# Mutational analysis of an antibody Fv designed against L-dopachrome isomerase

The starting design is an antibody Fv that sits across a helix and neighbouring loops of L-dopachrome isomerase from Clostridia. All structures and binding outcomes described here are computed predictions, not measurements.

Target sequence: MPYCEILTTTKVEKAEEMKLNHEIARIIEQIPGKSERWVMTHIQDETRMAFAGTNAAPAAMITVKTFGELAPEQYDMLTKSFCQSAAQLLKVPSDRLYVTYEPITHWGWDGANF

Starting design: VH: EVQLVQSGAEVKKPGASVKVSCKASGYTYIDDFDYWVRQAPGQGLEWIGEIFILRGKTNFNEKFKSRATLTVDTSTSTAYLELSSLRSEDTAVYYCARGSSMAYWGQGTLVTVSS VL: DIQMTQSPSSLSASVGDRVTITCKASQNIDYRLAWFQQKPGKAPKGLIRSADYLESGVPSRFSGSGSGTDFTLTISSLQPEDFATYYCQQSEDFPFTFGQGTKVEIK

Structure prediction before any mutation:
Amino acid sequence: MPYCEILTTTKVEKAEEMKLNHEIARIIEQIPGKSERWVMTHIQDETRMAFAGTNAAPAAMITVKTFGELAPEQYDMLTKSFCQSAAQLLKVPSDRLYVTYEPITHWGWDGANF
Amino acid sequence: EVQLVQSGAEVKKPGASVKVSCKASGYTYIDDFDYWVRQAPGQGLEWIGEIFILRGKTNFNEKFKSRATLTVDTSTSTAYLELSSLRSEDTAVYYCARGSSMAYWGQGTLVTVSS
Amino acid sequence: DIQMTQSPSSLSASVGDRVTITCKASQNIDYRLAWFQQKPGKAPKGLIRSADYLESGVPSRFSGSGSGTDFTLTISSLQPEDFATYYCQQSEDFPFTFGQGTKVEIK
């Protein structure tokens, strides 16, 4: 049940959006028990961000919500993968983006909670 | 690791029903599905349907929807396929599968329908 | 229903050969394609999911590629244990259909 939100200052063309959705699914499926069938992605491009006192360079914020907690090594693996994908597909250097993780204890779907 | 063990071979007459069981052991995930696939002799694979293990919600291949029933007994980690109004063309090996992209498969259950 | 067409239906190859199997979908399935291996009398075994992601324990000589409607399974150097029937399957839309299979036989 992951929700992955990407806010980026750069423009994401439709072809890059499709590749990014595929990459997000691949990254998430590295975690045992996480399936693309439950992944929701949200990409918002050309946003206004400042980081490290400047808005003259690319920046991004990646937020990952999951049902329940992951192991620390899984967070490390996800961060490495997201940073690589952001450099390639978003054109945002890894030192100008944040990745944050929010474990959620109550997750609803189809009229009920998990 | 997930292991799926299916019930034994069945011989049925046309018009009867069959119920195949699939017992899972090993890792289980809250968002997992049990899938059912069949293979007629010398033929390819045909997807029958799926059941969401946690809640019993199903999706079927329309071809089977009127005759197939999928259930789960979570206390025994066992999924079931029941196929009614059997015909000779239902003769096949019936497989259960689980995991992302159907990664884990049972050994198969031969169902033979003959008069 | 999304139809999946594999090519070739069968092939003969020698140990060490590079083998290529293709799978074509009747409509766009993005990357939602899996490959399975089945040996006679055995259940299918997952090889690749999401077009190009090897399942755990699958040898690196197997690779997948493609997106949209055209997909390829490649075995870079065929081994004796690779003689089997290979199936593709789409998971874009119900029913999750399979290709008709490709039988890889020893030459």
């Amino acid at each position: 049940m992951p929700y992955c939100e990407i806010l980026t200052t750069t423009k994401v063309e439709k072809a890059e959006e499709m590749k990014l959705n595929h990459e997000i699914a691949r990254i998430i499926e590295q975690i045992p028990g996480k399936s693309e069938r439950w992944v929701m992605t949200h990409i918002q491009d050309e946003t206004r961000m400042a980081f490290a006192g400047t808005n003259a360079a690319p920046a991004a914020m990646i937020t990952v919500k999951t049902f329940g907690e992951l192991a620390p090594e899984q967070y490390d693996m996800l961060t490495k993968s997201f940073c690589q994908s952001a450099a390639q597909l978003l054109k945002v250097p890894s030192d100008r983006l944040y990745v944050t993780y929010e474990p959620i204890t109550h997750w609803g779907w189809d009229g009920a909670n998990f | 690791e997930v292991q799926l063990v299916q019930s034994g071979a069945e011989v049925k007459k046309p018009g009867a029903s069959v119920k195949v069981s699939c017992k899972a052991s090993g890792y289980t995930y809250i968002d997992d599905f049990d899938y059912w696939v069949r293979q007629a002799p010398g033929q390819g694979l045909e997807w029958i349907g799926e059941i969401f293990i946690l809640r019993g919600k199903t999706n079927f291949n329309e071809k089977f929807k009127s005759r197939a029933t999928l259930t789960v007994d979570t206390s025994t980690s066992t999924a079931y396929l029941e196929l009614s109004s059997l015909r000779s063309e239902d003769t096949a090996v019936y497989y259960c599968a689980r995991g992302s992209s159907m990664a884990y498969w049972g050994q198969g259950t031969l169902v033979t329908v003959s008069s | 229903d999304i139809q999946m067409t594999q090519s070739p239906s069968s092939l003969s190859a020698s140990v060490g050969d590079r083998v290529t199997i293709t799978c074509k979908a009747s409509q766009n399935i993005d990357y939602r394609l899996a490959w399975f291996q089945q040996k006679p009398g055995k259940a299918p075994k997952g090889l690749i999911r999401s077009a190009d992601y090897l399942e755990s324990g699958v040898p690196s000589r197997f690779s997948g590629s493609g997106s949209g409607t055209d997909f390829t399974l490649t075995i870079s150097s065929l081994q004796p244990e690779d003689f089997a029937t290979y199936y593709c399957q789409q998971s874009e839309d119900f029913p999750f259909t399979f290709g008709q299979g490709t039988k890889v036989e020893i030459k």

Numbering is sequential along each chain and follows no antibody scheme. Binder residues are marked VH or VL, and unmarked residues belong to the target.

VH covers the loops. VH Asp31, VH Phe33 and VH Phe52 surround Trp38, while VH Glu50 forms a salt bridge with Arg37, and VH Arg55 and VH Lys57 reach the C-terminal loop. VL faces the helix, with VL Tyr31 lying between His22 and the loop residue Glu36. VL Arg32 pairs with Glu36, and VL Arg49 with Glu29.

Each mutant is built on and compared with the baseline, the best design so far. Mutations are carried forward only where stated.

## 1. Mutant at VH 55 and VH 100

With VH Arg55 to Tyr and VH Ser100 to Asp, the predicted interaction with the target suffers severely. No reliable pose emerges, so only the old contacts offer clues. Tyrosine is unlikely to reproduce the arginine's hydrogen bonds to the backbone of Trp109, Ala112 and Asn113, and aspartate may repel Glu29, to which the serine was hydrogen-bonded. Either mutation could be responsible.

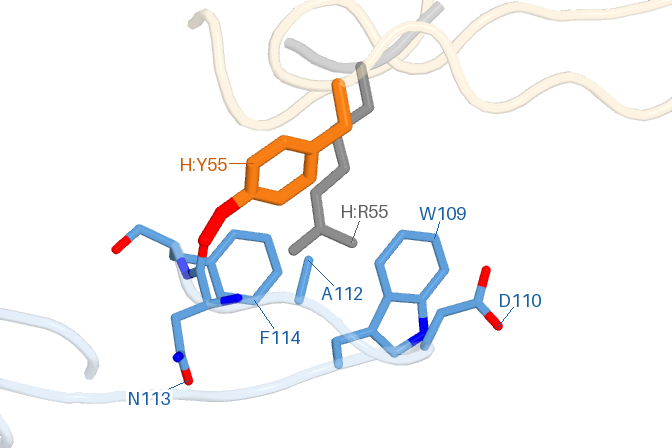
VH Arg55 to Tyr near Trp109, Ala112 and Asn113, with the old side chain gray, the new one orange and target residues blue. Here and below, any dashes link polar atoms that lie close in one sampled model; some don't hold up in repeat predictions, and the text doesn't count them.

## 2. Mutant at VH 33 and VH 55

Calculations indicate that VH Phe33 to Leu with VH Arg55 to Val disfavors complex formation. Leucine keeps contact with Arg37 but not Trp38. Valine rests against Trp109 and Phe114 but has no polar group to bond the loop backbone. VH Tyr35 also loses its hydrogen bond to Arg37, so the cost may be spread over several sites.

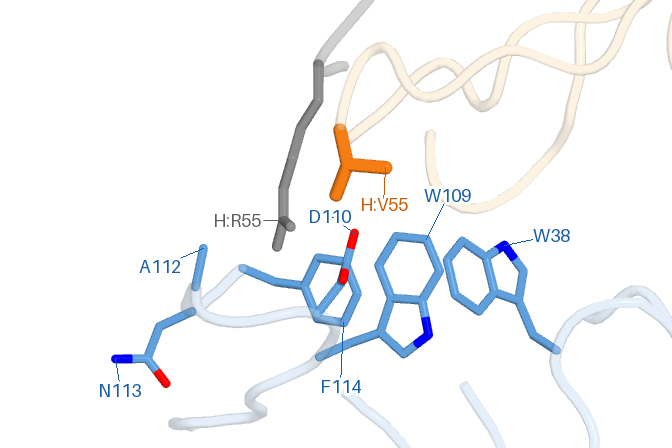
VH Arg55 to Val beside Trp109, Ala112 and Phe114.

## 3. Mutant at VL 31

VL Tyr31 to Thr, in CDR-L1, is estimated to diminish binding. The tyrosine lies against His22, Ala25 and Glu36 and hydrogen-bonds to Glu36, whereas threonine only grazes His22. A hydroxyl on so short a side chain apparently cannot span the gap between helix and loop.

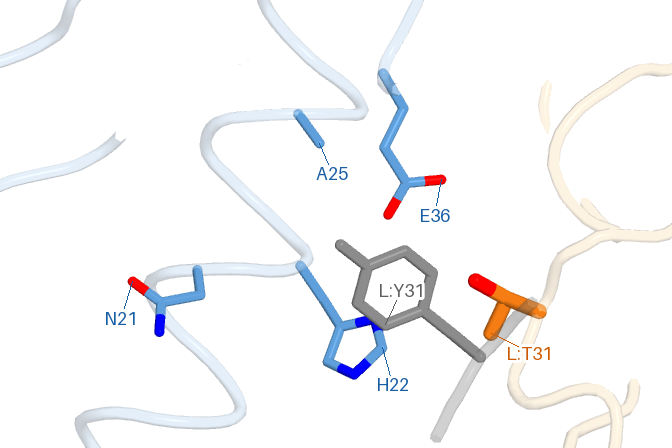
VL Tyr31 to Thr among Asn21, His22, Ala25 and Glu36.

## 4. Mutant at VL 31 and VL 49

With VL Tyr31 to Leu and VL Arg49 to Lys, the binder's modelled hold loosens sharply. The complex cannot be placed with confidence. Leucine lacks the hydroxyl that engaged Glu36. Lysine keeps the framework arginine's charge but may not grip both the side chain and backbone of Glu29. The two effects cannot be separated.

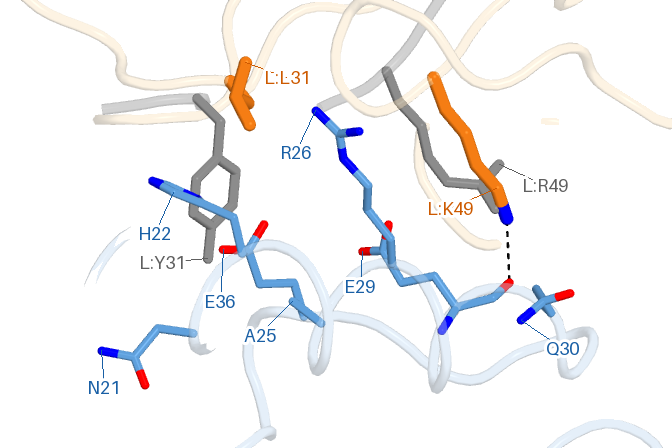
VL Tyr31 to Leu and VL Arg49 to Lys near His22, Glu29 and Glu36.

## 5. Mutant at VH 29 and VH 31

As for VH Tyr29 to Arg with VH Asp31 to Glu, the binder is expected to bind about as well as before. The longer glutamate retains the contacts with Met1 and Trp38, adding a salt bridge to Lys34 and a hydrogen bond to the Met1 backbone. Arginine still meets Gly33 but gives up the tyrosine's contact with Pro32. Gain and loss may cancel, and the baseline stays.

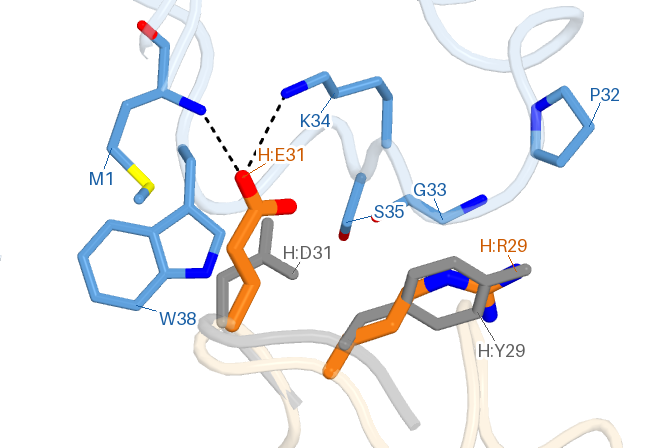
VH Tyr29 to Arg and VH Asp31 to Glu near Met1, Pro32, Lys34 and Trp38.

## 6. Mutant at VH 29 and VL 52

The mutant combining VH Tyr29 to Phe and VL Asp52 to Leu is predicted to have lower affinity. Phenylalanine touches Gly33 but not Pro32, and the uncharged leucine forfeits the aspartate's salt bridge with Arg26. VL Tyr31 also comes away from Ala25 and Glu36, which may add to the cost.

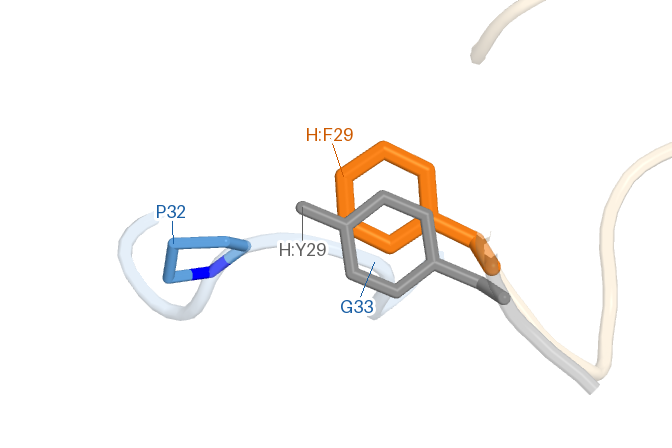
VH Tyr29 to Phe beside Pro32 and Gly33.

## 7. Mutant at VH 100 and VL 53

With VH Ser100 to Pro and VL Tyr53 to Arg, the predicted interaction benefits. In CDR-H3, proline trades a hydrogen bond to Glu29 for packing against Gly33 and Ser35. In CDR-L2, where tyrosine only brushed the helix, arginine lies along Arg26, bonds to its backbone and forms a salt bridge with Glu29. This mutant alone cannot apportion the credit, and both mutations enter the baseline.

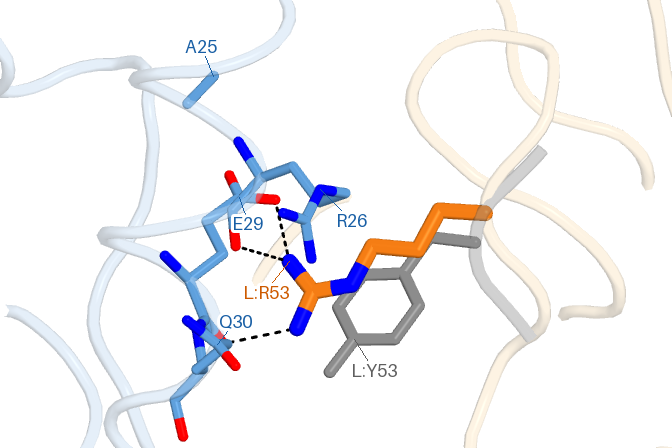
VL Tyr53 to Arg beside Arg26, Glu29 and Gln30.

## 8. Mutant at VH 33 and VL 31

Calculations indicate that VH Phe33 to Leu with VL Tyr31 to Phe strongly disfavors complex formation. Leucine makes only marginal contact with Arg37 and Trp38. The new phenylalanine still lies against the helix but, lacking a hydroxyl, loses the hydrogen bonds to Glu36 and the Asn21 backbone. Weaker packing and lost polar contacts may both contribute.

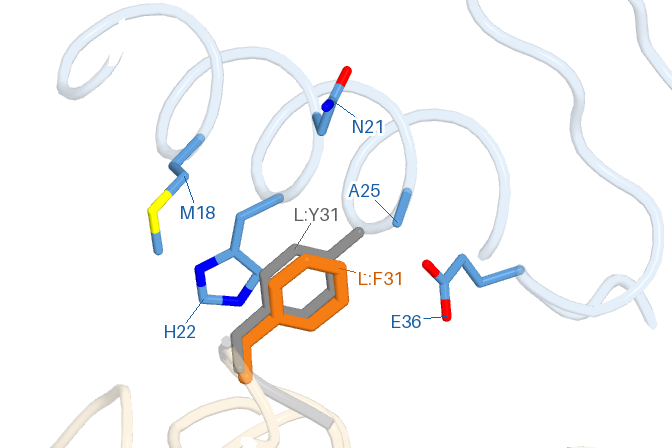
VL Tyr31 to Phe among Asn21, His22, Ala25 and Glu36.

## 9. Mutant at VH 52

VH Phe52 to Pro is estimated to diminish binding greatly. The phenylalanine nestles among Trp38, Trp109 and Phe114, and proline makes no lasting contact with any of them. Leaving this aromatic cluster unfilled is the likely cause, although proline may also distort CDR-H2, where VH Arg55 loses its bond to Asn113.

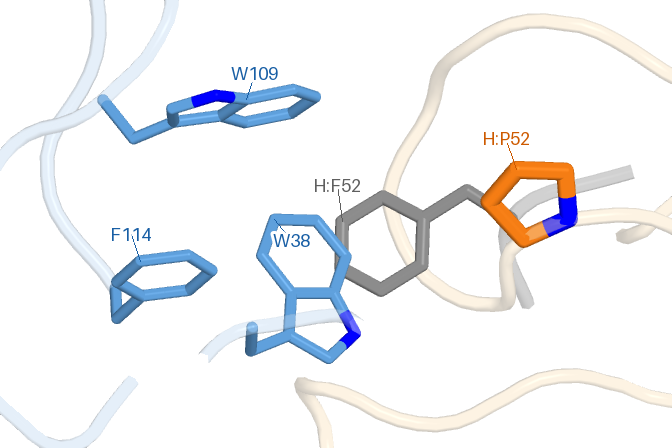
VH Phe52 to Pro facing Trp38, Trp109 and Phe114.

## 10. Mutant at VH 31

With VH Asp31 to Ile, the binder's modelled hold tightens. Isoleucine keeps the packing against Met1 and Trp38 and extends it to Phe67, although the backbone hydrogen bond to Trp38 disappears. These nonpolar neighbours probably suit it better than a short carboxylate that formed no salt bridge. The mutation joins the baseline.

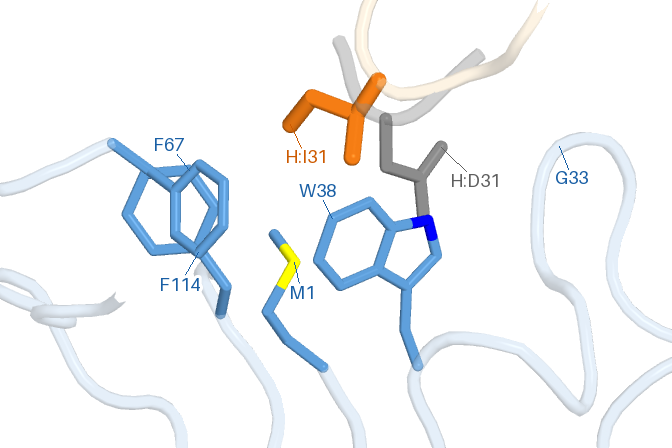
VH Asp31 to Ile among Met1, Trp38 and Phe67.

## 11. Mutant at VL 31

As for VL Tyr31 to Asp, the binder is expected to bind far worse. Aspartate hydrogen-bonds to His22 but abandons the tyrosine's contacts with Met18, Asn21 and Glu36. It also brings a negative charge close to Glu36, so repulsion plausibly compounds the loss of the ring.

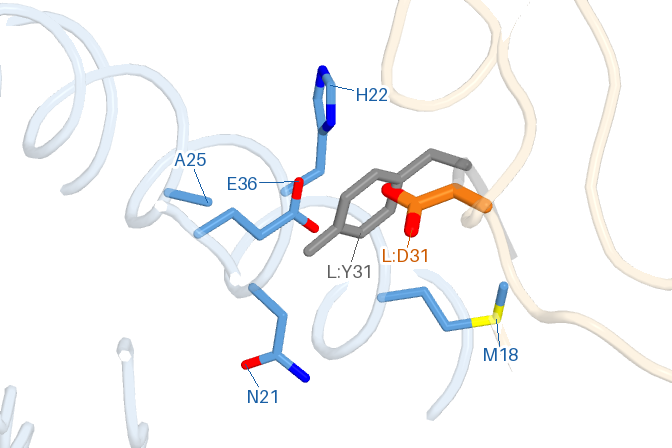
VL Tyr31 to Asp near Met18, Asn21, His22 and Glu36.

## 12. Mutant at VH 33

VH Phe33 to Trp is predicted to roughly preserve affinity. The larger ring keeps Arg37 and Trp38 and also reaches Trp109, but VH Arg55 loses its backbone hydrogen bonds to Trp109 and Ala112. One contact seems to come at the expense of others, and the baseline keeps phenylalanine.

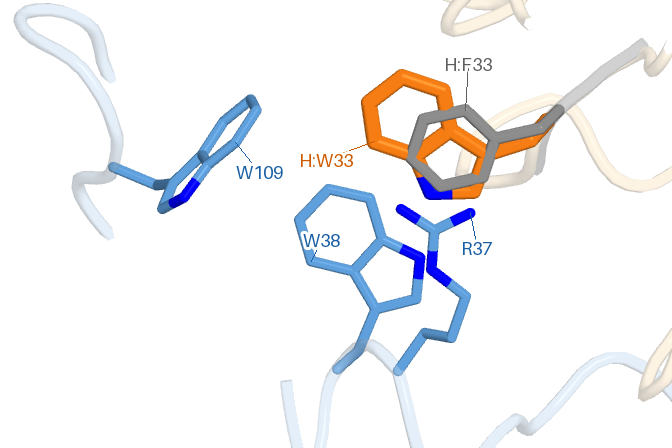
VH Phe33 to Trp beside Arg37, Trp38 and Trp109.

## 13. Mutant at VH 31 and VH 100

With VH Ile31 to Glu and VH Pro100 to Asn, the predicted interaction benefits. Glutamate gives up Phe67 but still packs against Met1 and Trp38. It also pairs with Lys34, bonds to the Met1 backbone and restores the backbone hydrogen bond to Trp38. Asparagine replaces a proline now only loosely in contact, and hydrogen-bonds to Ser35 and the Lys34 backbone.

Both mutations enter the baseline. Glutamate brought no net gain in mutant 5, with a different partner mutation, so its own contribution remains uncertain.

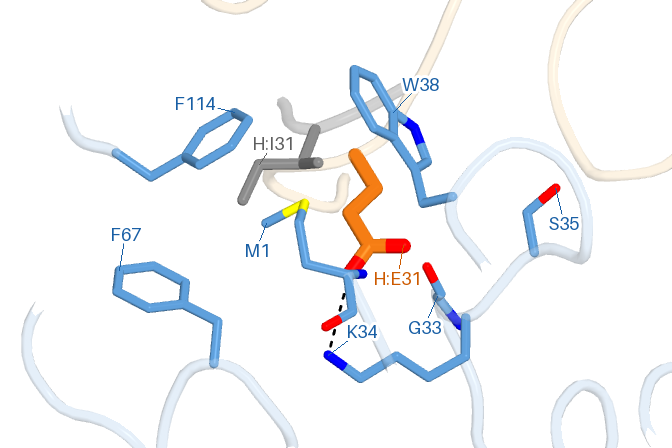
VH Ile31 to Glu among Met1, Lys34, Trp38 and Phe67.

## 14. Mutant at VH 52 and VL 32

Calculations indicate that VH Phe52 to Leu with VL Arg32 to Asn disfavors complex formation. Leucine keeps Trp38 and Trp109 but falls short of Phe114, and the neutral asparagine cannot maintain the salt bridge with Glu36. A new hydrogen bond from VL Ser50 to Glu36 apparently does not compensate.

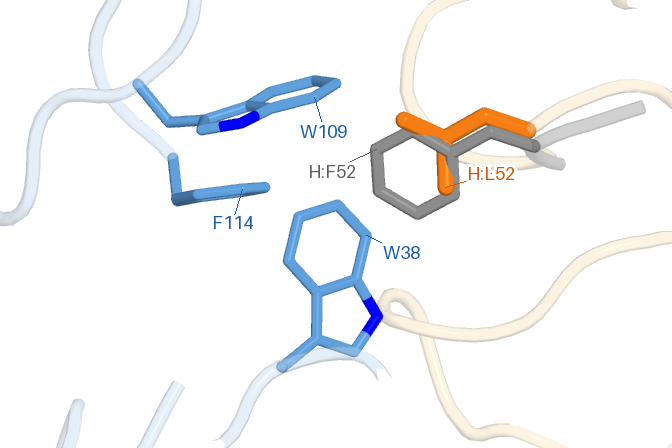
VH Phe52 to Leu facing Trp38, Trp109 and Phe114.

## 15. Mutant at VL 32 and VL 96

VL Arg32 to Gly with VL Phe96 to Thr is estimated to diminish binding. Neither new residue stays in contact with the target, so the salt bridge to Glu36 and the CDR-L3 packing against Arg37 vanish together. VL Tyr31 also loses its hydrogen bonds, suggesting that it may depend on the neighbouring arginine.

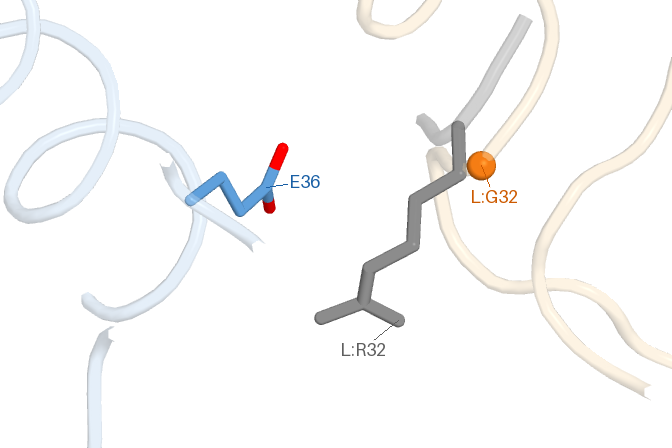
VL Arg32 to Gly beside Glu36.

## 16. Mutant at VH 33 and VL 49

With VH Phe33 to Tyr and VL Arg49 to Tyr, the binder's modelled hold loosens sharply. VH Tyr33 packs against Arg37 and Trp38 as before, whereas VL Tyr49 scarcely reaches Glu29 and offers no salt bridge. VL Arg53 also has the like charge of Arg26 close by. The contacts point to the lost framework arginine, although neither mutation is tested alone.

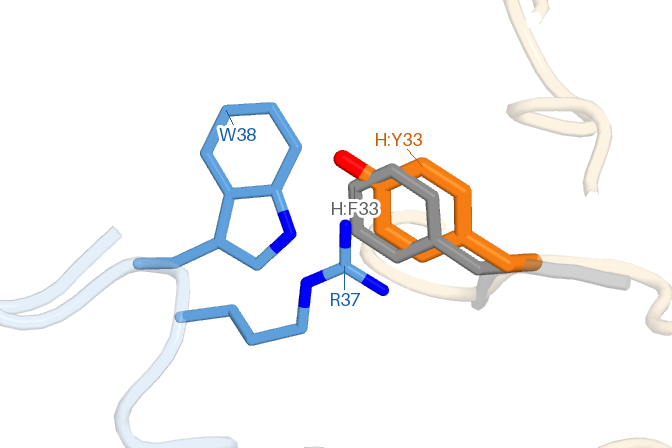
VH Phe33 to Tyr beside Arg37 and Trp38.

## 17. Mutant at VL 53

As for VL Arg53 to Tyr, the binder is expected to bind worse. The restored tyrosine rests against Arg26 but lacks the hydrogen bond to its backbone and the salt bridge with Glu29. This reversion isolates one mutation from mutant 7 and shows that the prediction favors arginine in its own right.

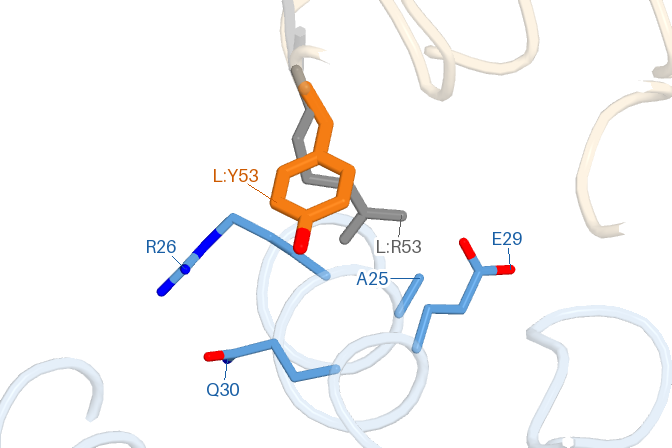
VL Arg53 to Tyr beside Arg26 and Glu29.

## 18. Mutant at VH 57 and VL 52

The mutant combining VH Lys57 to Arg and VL Asp52 to Ala is predicted to have lower affinity. Arginine preserves the salt bridge with Asp110, though not the packing against it, and the aspartate removed was only skimming His22. These small changes do not readily explain the outcome. Elsewhere, VL Asp30 and VL Tyr31 lose contact with Met18 and Asn21 respectively, hinting at a shift in CDR-L1.

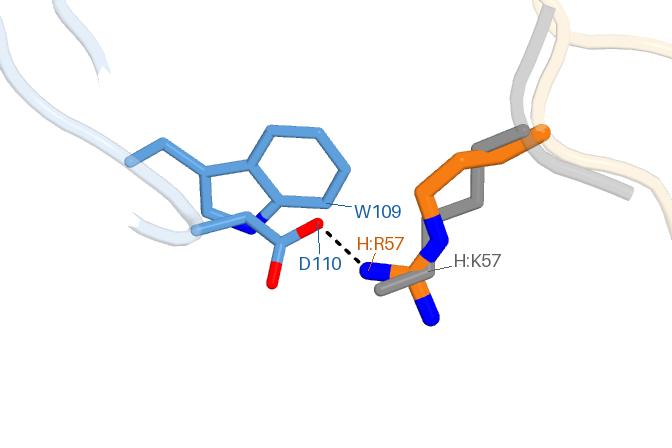
VH Lys57 to Arg beside Trp109 and Asp110.

## The final design and what the target asks of a binder

The best design overall is mutant 13, which differs from the start by VH Asp31 to Glu, VH Ser100 to Asn and VL Tyr53 to Arg. Its interface is modelled with confidence, and it is predicted to bind far better than the starting design.

Final design: VH: EVQLVQSGAEVKKPGASVKVSCKASGYTYIEDFDYWVRQAPGQGLEWIGEIFILRGKTNFNEKFKSRATLTVDTSTSTAYLELSSLRSEDTAVYYCARGNSMAYWGQGTLVTVSS VL: DIQMTQSPSSLSASVGDRVTITCKASQNIDYRLAWFQQKPGKAPKGLIRSADRLESGVPSRFSGSGSGTDFTLTISSLQPEDFATYYCQQSEDFPFTFGQGTKVEIK

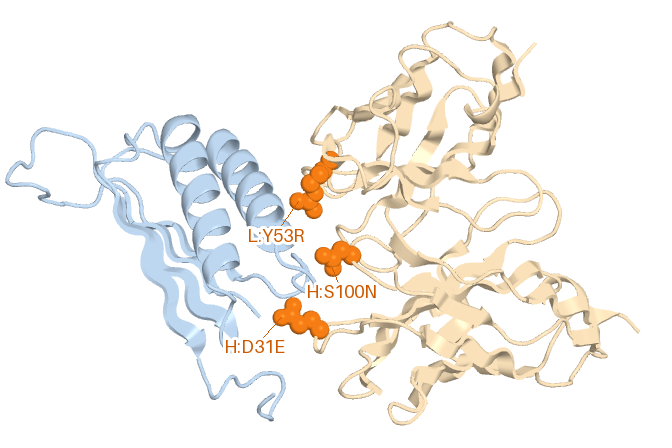
The final complex, with the target pale blue, the binder pale orange and the side chains that differ from the start as orange spheres.

The predictions favor aromatic packing around Trp38. Phenylalanine at VH 52 spans Trp38, Trp109 and Phe114, and VH 33 accepts phenylalanine or tryptophan against Arg37 and Trp38. At VL 31 they favor tyrosine, whose ring covers the helix while its hydroxyl reaches Glu36.

Around these rings, they favor complementary charges: arginine at VL 49 and VL 53 for Glu29, and at VL 32 for Glu36. The best design also keeps VH Arg55 on the C-terminal backbone, VH Lys57 on Asp110 and VH Glu50 on Arg37. Isoleucine is favored over aspartate at VH 31, but the best combination is glutamate there with asparagine at VH 100, both engaging the loop around Lys34. Among these polar residues, only VL Arg53 is tested in isolation.

The predictions argue against shrinking the aromatic anchors, placing acidic side chains beside Glu36 or probably Glu29, and removing the arginines that face those glutamates. Even conservative replacements, such as Arg to Lys or Tyr to Phe, call for caution, since here they appear only in double mutants predicted to bind worse.